# A nanobody against the helical face of a CopG family regulator

A single arginine sits on a loop at the edge of a site otherwise built from helices, where glutamates mingle with alanines and a leucine. The site belongs to a CopG family transcriptional regulator from Actinomycetes, possibly just one domain of the protein.

Target sequence: MAIELSDELIRLEEAAWAEQQENRLTVETAQAVQTAITAHAEATGQSRDEVEAALKKHVRHPAEGDG

Starting nanobody: QVQLQESGGGLVQPGGSLRLSCAASGSISDVIIMGWYRQTPGNQRELVATITSAGVTVYADSLKGRFTISRENAENTVYLQMNSLKPEDTAIYYCKYKDLDSSRRVRSYWGQGTQVTVSS

Residues are numbered sequentially along each chain, without an antibody numbering scheme. Every structure and binding effect described here is a computational prediction, not a measurement. Each design was built from, and compared with, the best so far, called the working design.

## CDR2 and the charged residues of CDR3

The first design put leucine in place of Thr52, which touched the target's Leu12, and serine in place of Lys96, which formed a salt bridge with the target's Glu28. The result was a predicted loss. Leu52 also reached the target's Ala32, but Ser96 made no steady contact, so the missing charge pair may have contributed.

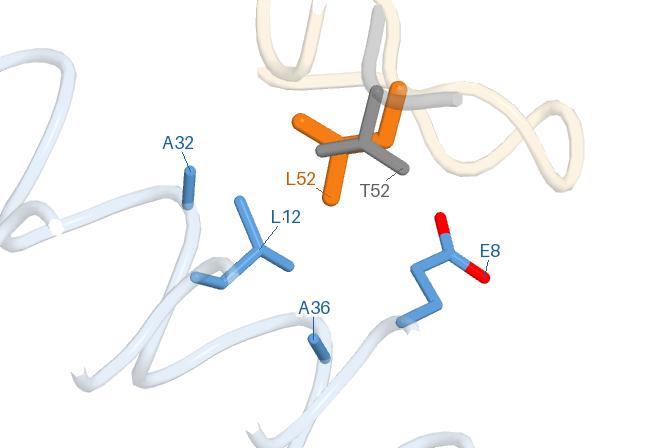
Leucine in place of Thr52 near the target's Glu8, Leu12, Ala32 and Ala36, with the old side chain gray, the new one orange and target residues blue. These views use one predicted model apiece and draw its polar contacts as dashes; the text follows the consensus of the predictions, so the two can differ.

Next came glycine in place of Ile32, which rested on the target's Ala15, and valine in place of Arg104, which paired with the target's Glu14. A large predicted loss followed, with no reliable placement of the binder. Removing either the hydrophobic contact or the salt bridge could have been responsible.

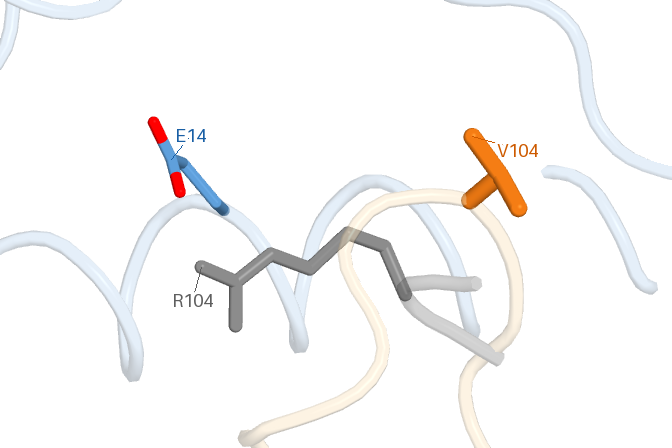
Valine in place of Arg104, with the target's Glu14.

Leucine in place of Thr57, which grazed the target's Thr35, was combined with arginine in place of Lys96, the partner of the target's Glu28. This gave a predicted loss. Arg96 kept the salt bridge with less packing, while Leu57 added no useful contact.

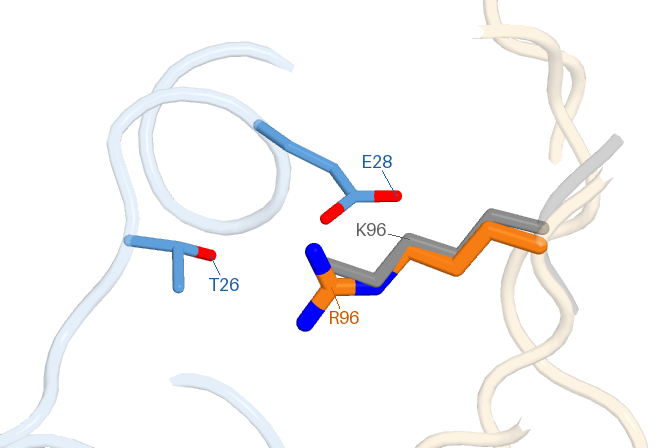
Arginine in place of Lys96, near the target's Thr26 and Glu28.

Tyrosine in place of Thr52, beside the target's Leu12, was tested alone and brought a predicted loss. The ring kept that contact and reached the target's Ala36. Since leucine here had also accompanied a loss, the position may suit a smaller side chain.

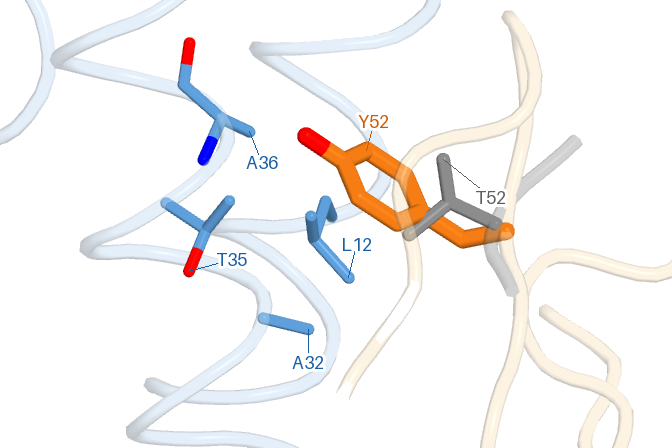
Tyrosine in place of Thr52, among the target's Leu12, Ala32, Thr35 and Ala36.

The binder's Lys98 formed salt bridges with the target's Glu19 and Glu28 and hydrogen bonds with its Thr26 and Thr29. Aspartate in place of Lys98, with alanine in place of Arg104, the partner of the target's Glu14, produced a large predicted loss. No dependable pose emerged, plausibly because two positive charges were gone and a negative one faced the glutamates.

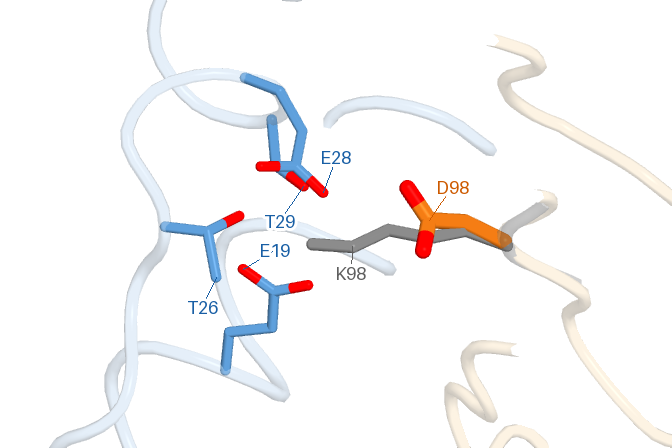
Aspartate in place of Lys98, overlaid on the earlier pose with the target's Glu19, Thr26, Glu28 and Thr29.

Another design had histidine in place of Lys98, within that same polar network, and leucine in place of Val56, which lay against the target's Thr35 and Ala36. The predicted loss was again large and the pose uncertain. Histidine is shorter than lysine and mostly neutral, though the bulkier Leu56 may share the blame.

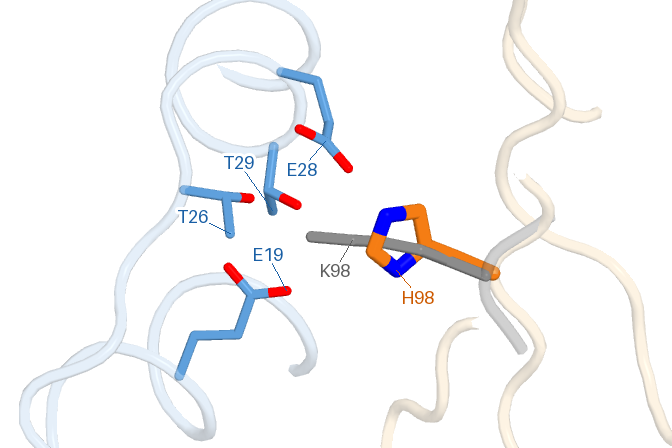
Histidine in place of Lys98, overlaid on the earlier pose with the target's Glu19, Thr26, Glu28 and Thr29.

## Around the target's Glu8 and Arg11

Glycine in place of Ser53, which brushed the target's Glu8 and Arg11, left predicted binding about level. Gly53 still grazed Glu8, and the binder's Asp30 lost its salt bridge to Arg11. The serine hydroxyl apparently contributed little. The starting sequence remained the working design.

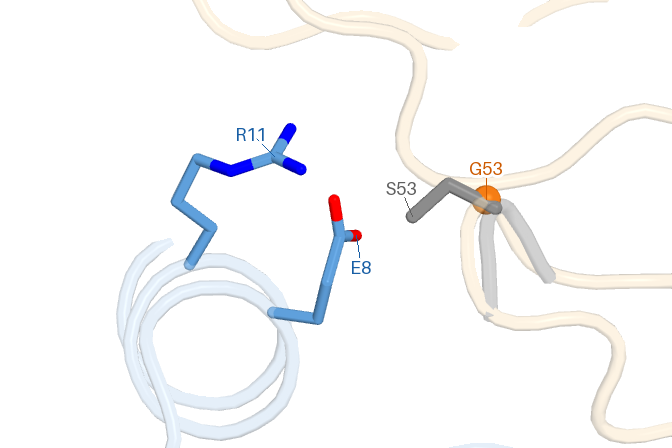
Glycine in place of Ser53, near the target's Glu8 and Arg11.

In CDR1, tyrosine in place of Asp30 was paired with valine in place of Ile32. The aspartate had bridged to the target's Arg11, and the isoleucine had touched its Ala15. A predicted gain made this the working design. Tyr30 lay against Arg11, while Val32 met the target's Arg11, Leu12 and Ala15. Aromatic rings pair well with arginine, and the smaller valine may have seated closer to the helix, but neither was tested alone.

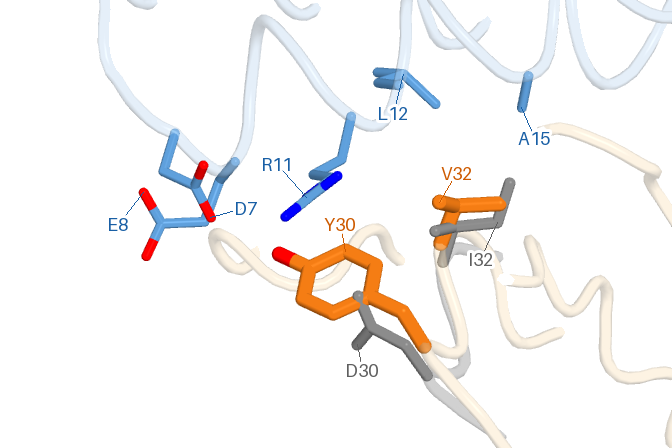
Valine in place of Ile32 and tyrosine in place of Asp30, with the target's Asp7, Glu8, Arg11, Leu12 and Ala15.

Phenylalanine then went in place of both Ser53, just within reach of the target's Glu8, and Leu100, which touched its Arg11 and Glu14. The pair caused a large predicted loss and left no trustworthy pose. One or both rings may have been too bulky.

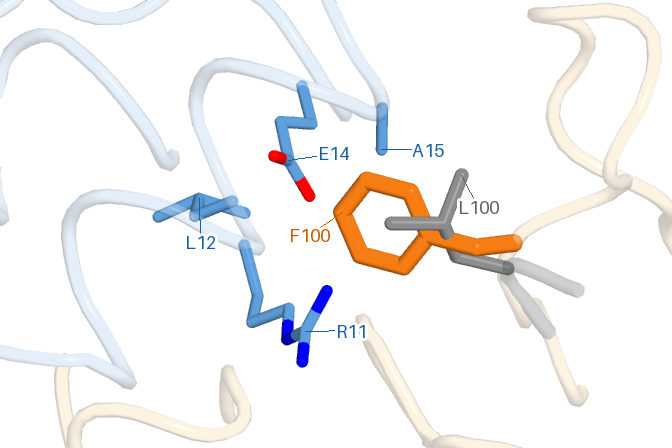
Phenylalanine in place of Leu100, overlaid on the earlier pose with the target's Arg11, Leu12, Glu14 and Ala15.

Leucine in place of Tyr30, against the target's Arg11, came with leucine in place of Thr57, at the fringe of its Thr35. The outcome was a predicted loss. Leu30 still touched Arg11, Leu57 had no steady partner, and the binder's Arg104 lost its salt bridge. The ring may have mattered, although Leu57 had also appeared in an earlier loss.

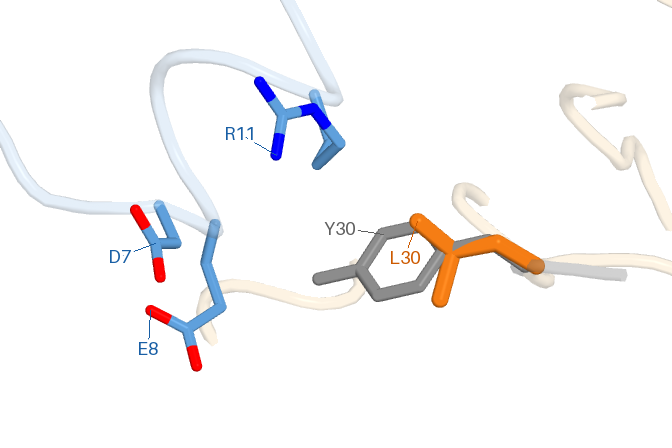
Leucine in place of Tyr30, with the target's Asp7, Glu8 and Arg11.

The binder's Ile28 had no steady contact with the target. Leucine in place of Ile28 yielded a predicted gain and was carried forward. It made no steady contact either, so the interface does not explain the result; an effect on the shape of CDR1 is one possibility.

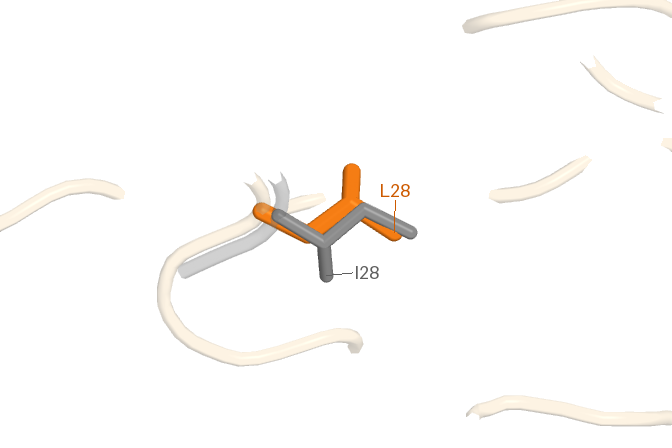
Leucine in place of Ile28, with no target residue close enough to draw.

## CDR3 and the middle of the site

The binder's Val106 rested on the target's Ala15, and its backbone formed a hydrogen bond with the loop arginine, the target's Arg24. Glycine in place of Val106 led to a large predicted loss. Gly106 only skimmed Arg24, and the binder's Lys98 shed some contacts. Valine probably both covered the helix and steadied the backbone.

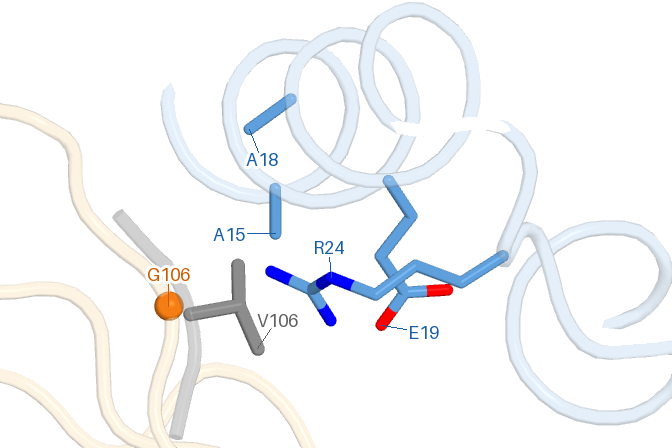
Glycine in place of Val106, with the target's Ala15, Ala18, Glu19 and Arg24.

With phenylalanine in place of Lys98, the link to the target's Glu19, Thr26, Glu28 and Thr29, the predicted loss was large. The binder adopted a different pose, with Phe98 against the target's Gln31 and Ala32. This lone substitution, consistent with the aspartate and histidine designs, suggested that a long, positive side chain anchored the pose.

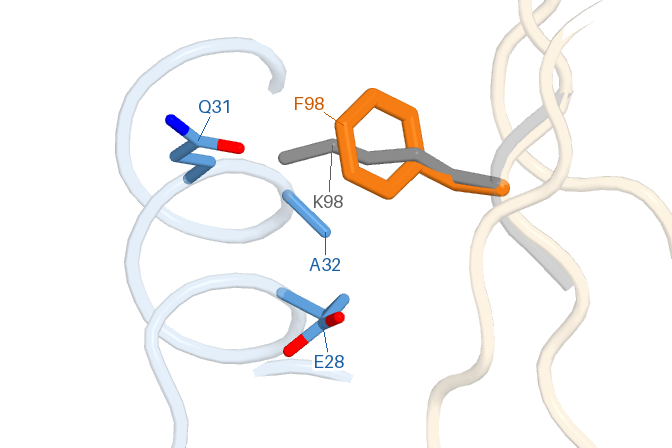
Phenylalanine in place of Lys98, with the old binder overlaid on the new pose near the target's Glu28, Gln31 and Ala32.

Methionine in place of Ile33, which contacted the target's Leu12, Thr29 and Ala32, was tried with glycine in place of Ala54, which touched its Glu8. Predicted binding hardly moved. Met33 kept the same partners, suggesting some freedom in hydrophobic shape, while Gly54 only grazed Glu8. Neither was kept.

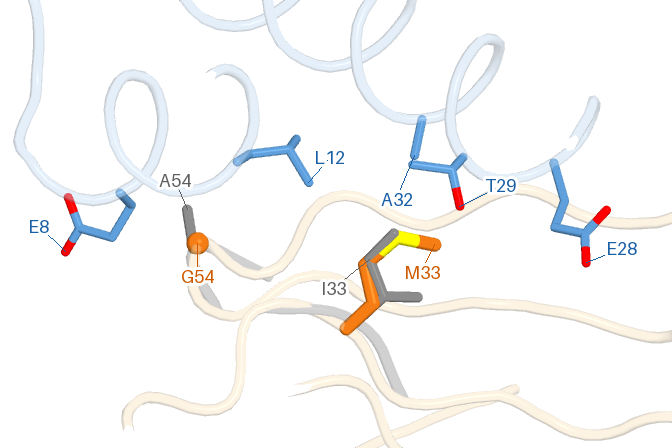
Methionine in place of Ile33 and glycine in place of Ala54, with the target's Glu8, Leu12, Glu28, Thr29 and Ala32.

Arginine in place of Lys96, still paired with the target's Glu28, returned on its own. It made essentially no predicted difference and was not adopted. Arg96 lost the salt bridge, while the binder's Leu47 gained contact with Glu28, perhaps compensating. That cast suspicion on Leu57 in the earlier pairing, although the working design had since changed.

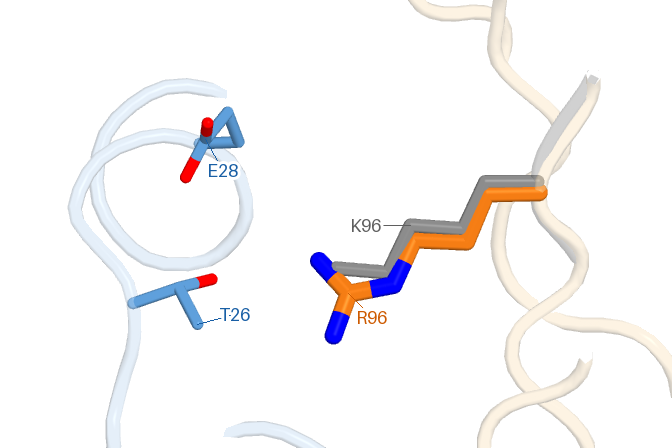
Arginine in place of Lys96, beside the target's Thr26 and Glu28.

## Along the target's first helix

Aspartate in place of Ser53, on the margin of the target's Glu8, resulted in a large predicted loss. The binder had no reliable pose. Repulsion between carboxylates was a likely cause, and the results with glycine and phenylalanine also fitted a preference for something small and neutral.

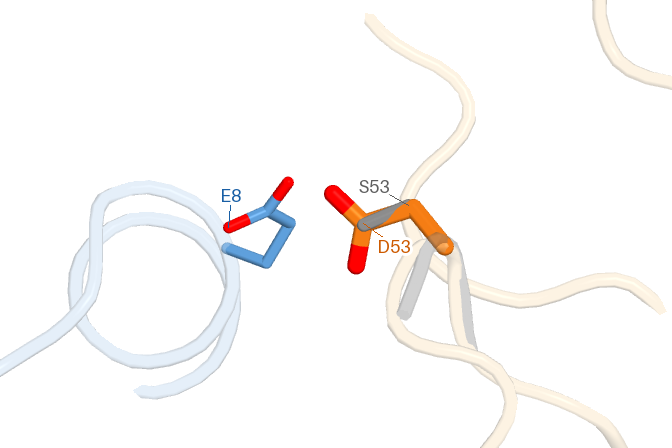
Aspartate in place of Ser53, overlaid on the earlier pose with the target's Glu8.

Isoleucine in place of Leu100, then touching the target's Arg11, was combined with tyrosine in place of Ser103, which had no steady partner. The two delivered a predicted gain and entered the working design. Ile100 settled on the target's Glu14 and Ala15, the binder's Val56 reached the target's Ala39, and the binder's Lys98 gave up its hydrogen bonds while leaning on the target's Glu19. Isoleucine may have fitted the helix better, but an indirect effect of Tyr103, which made no steady contact, remained possible.

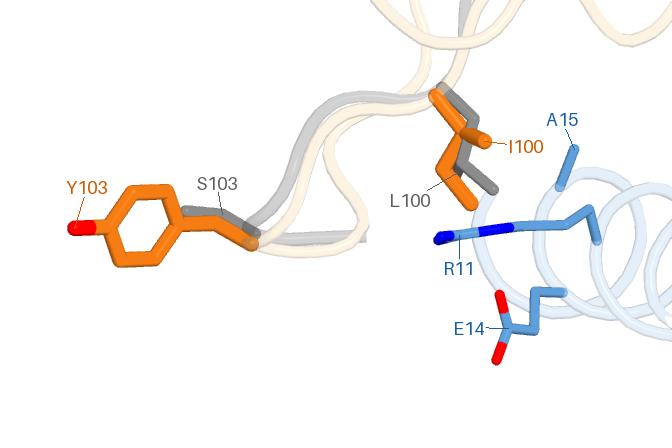
Isoleucine in place of Leu100 and tyrosine in place of Ser103, with the target's Arg11, Glu14 and Ala15.

Aspartate in place of Tyr30, which lay on the target's Arg11, accompanied leucine in place of Val32, which spanned its Arg11, Leu12 and Ala15. A large predicted loss ensued. Asp30 regained its salt bridge, but Leu32 touched only Arg11. The charge pair apparently could not make up for the lost packing.

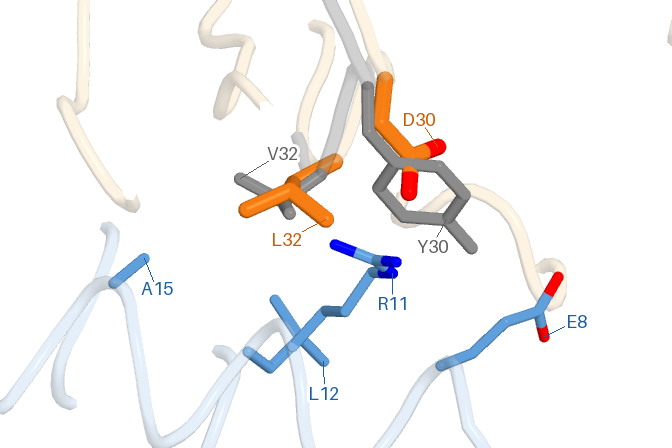
Leucine in place of Val32 and aspartate in place of Tyr30, with the target's Glu8, Arg11, Leu12 and Ala15.

## What the target wants

The best design carried Leu28, Tyr30, Val32, Ile100 and Tyr103. It showed a large predicted gain over the start, with a confidently modelled interface.

Final nanobody: QVQLQESGGGLVQPGGSLRLSCAASGSLSYVVIMGWYRQTPGNQRELVATITSAGVTVYADSLKGRFTISRENAENTVYLQMNSLKPEDTAIYYCKYKDIDSYRRVRSYWGQGTQVTVSS

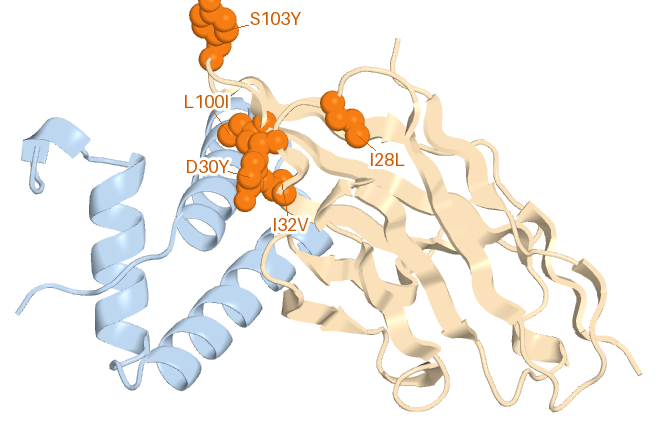
The final complex, with the target pale blue, the binder pale orange and side chains that differ from the start as orange spheres.

The predictions favor compact hydrophobic side chains against the target's helices. The binder's Val32, Ile33, Ile100 and Val106 covered the region around the target's Leu12 and Ala15, while the binder's Val56 and Val58 lay around the target's Thr35. They also favor tyrosine at binder position 30 against the target's Arg11, at least alongside Val32, and leucine at position 28 for reasons the contacts left unexplained.

The target's glutamates appear to want positive partners, above all the binder's Lys98, which ended up paired with Glu19. The binder's Arg104 met the target's Glu14, and its Lys96 and framework Tyr37 met the target's Glu28. The backbone of the binder's Val106 held the target's Arg24.

The clearest things to avoid, by these predictions, are replacing Lys98, trimming Val106 to glycine, putting an acid at binder position 53 and adding bulk at position 52.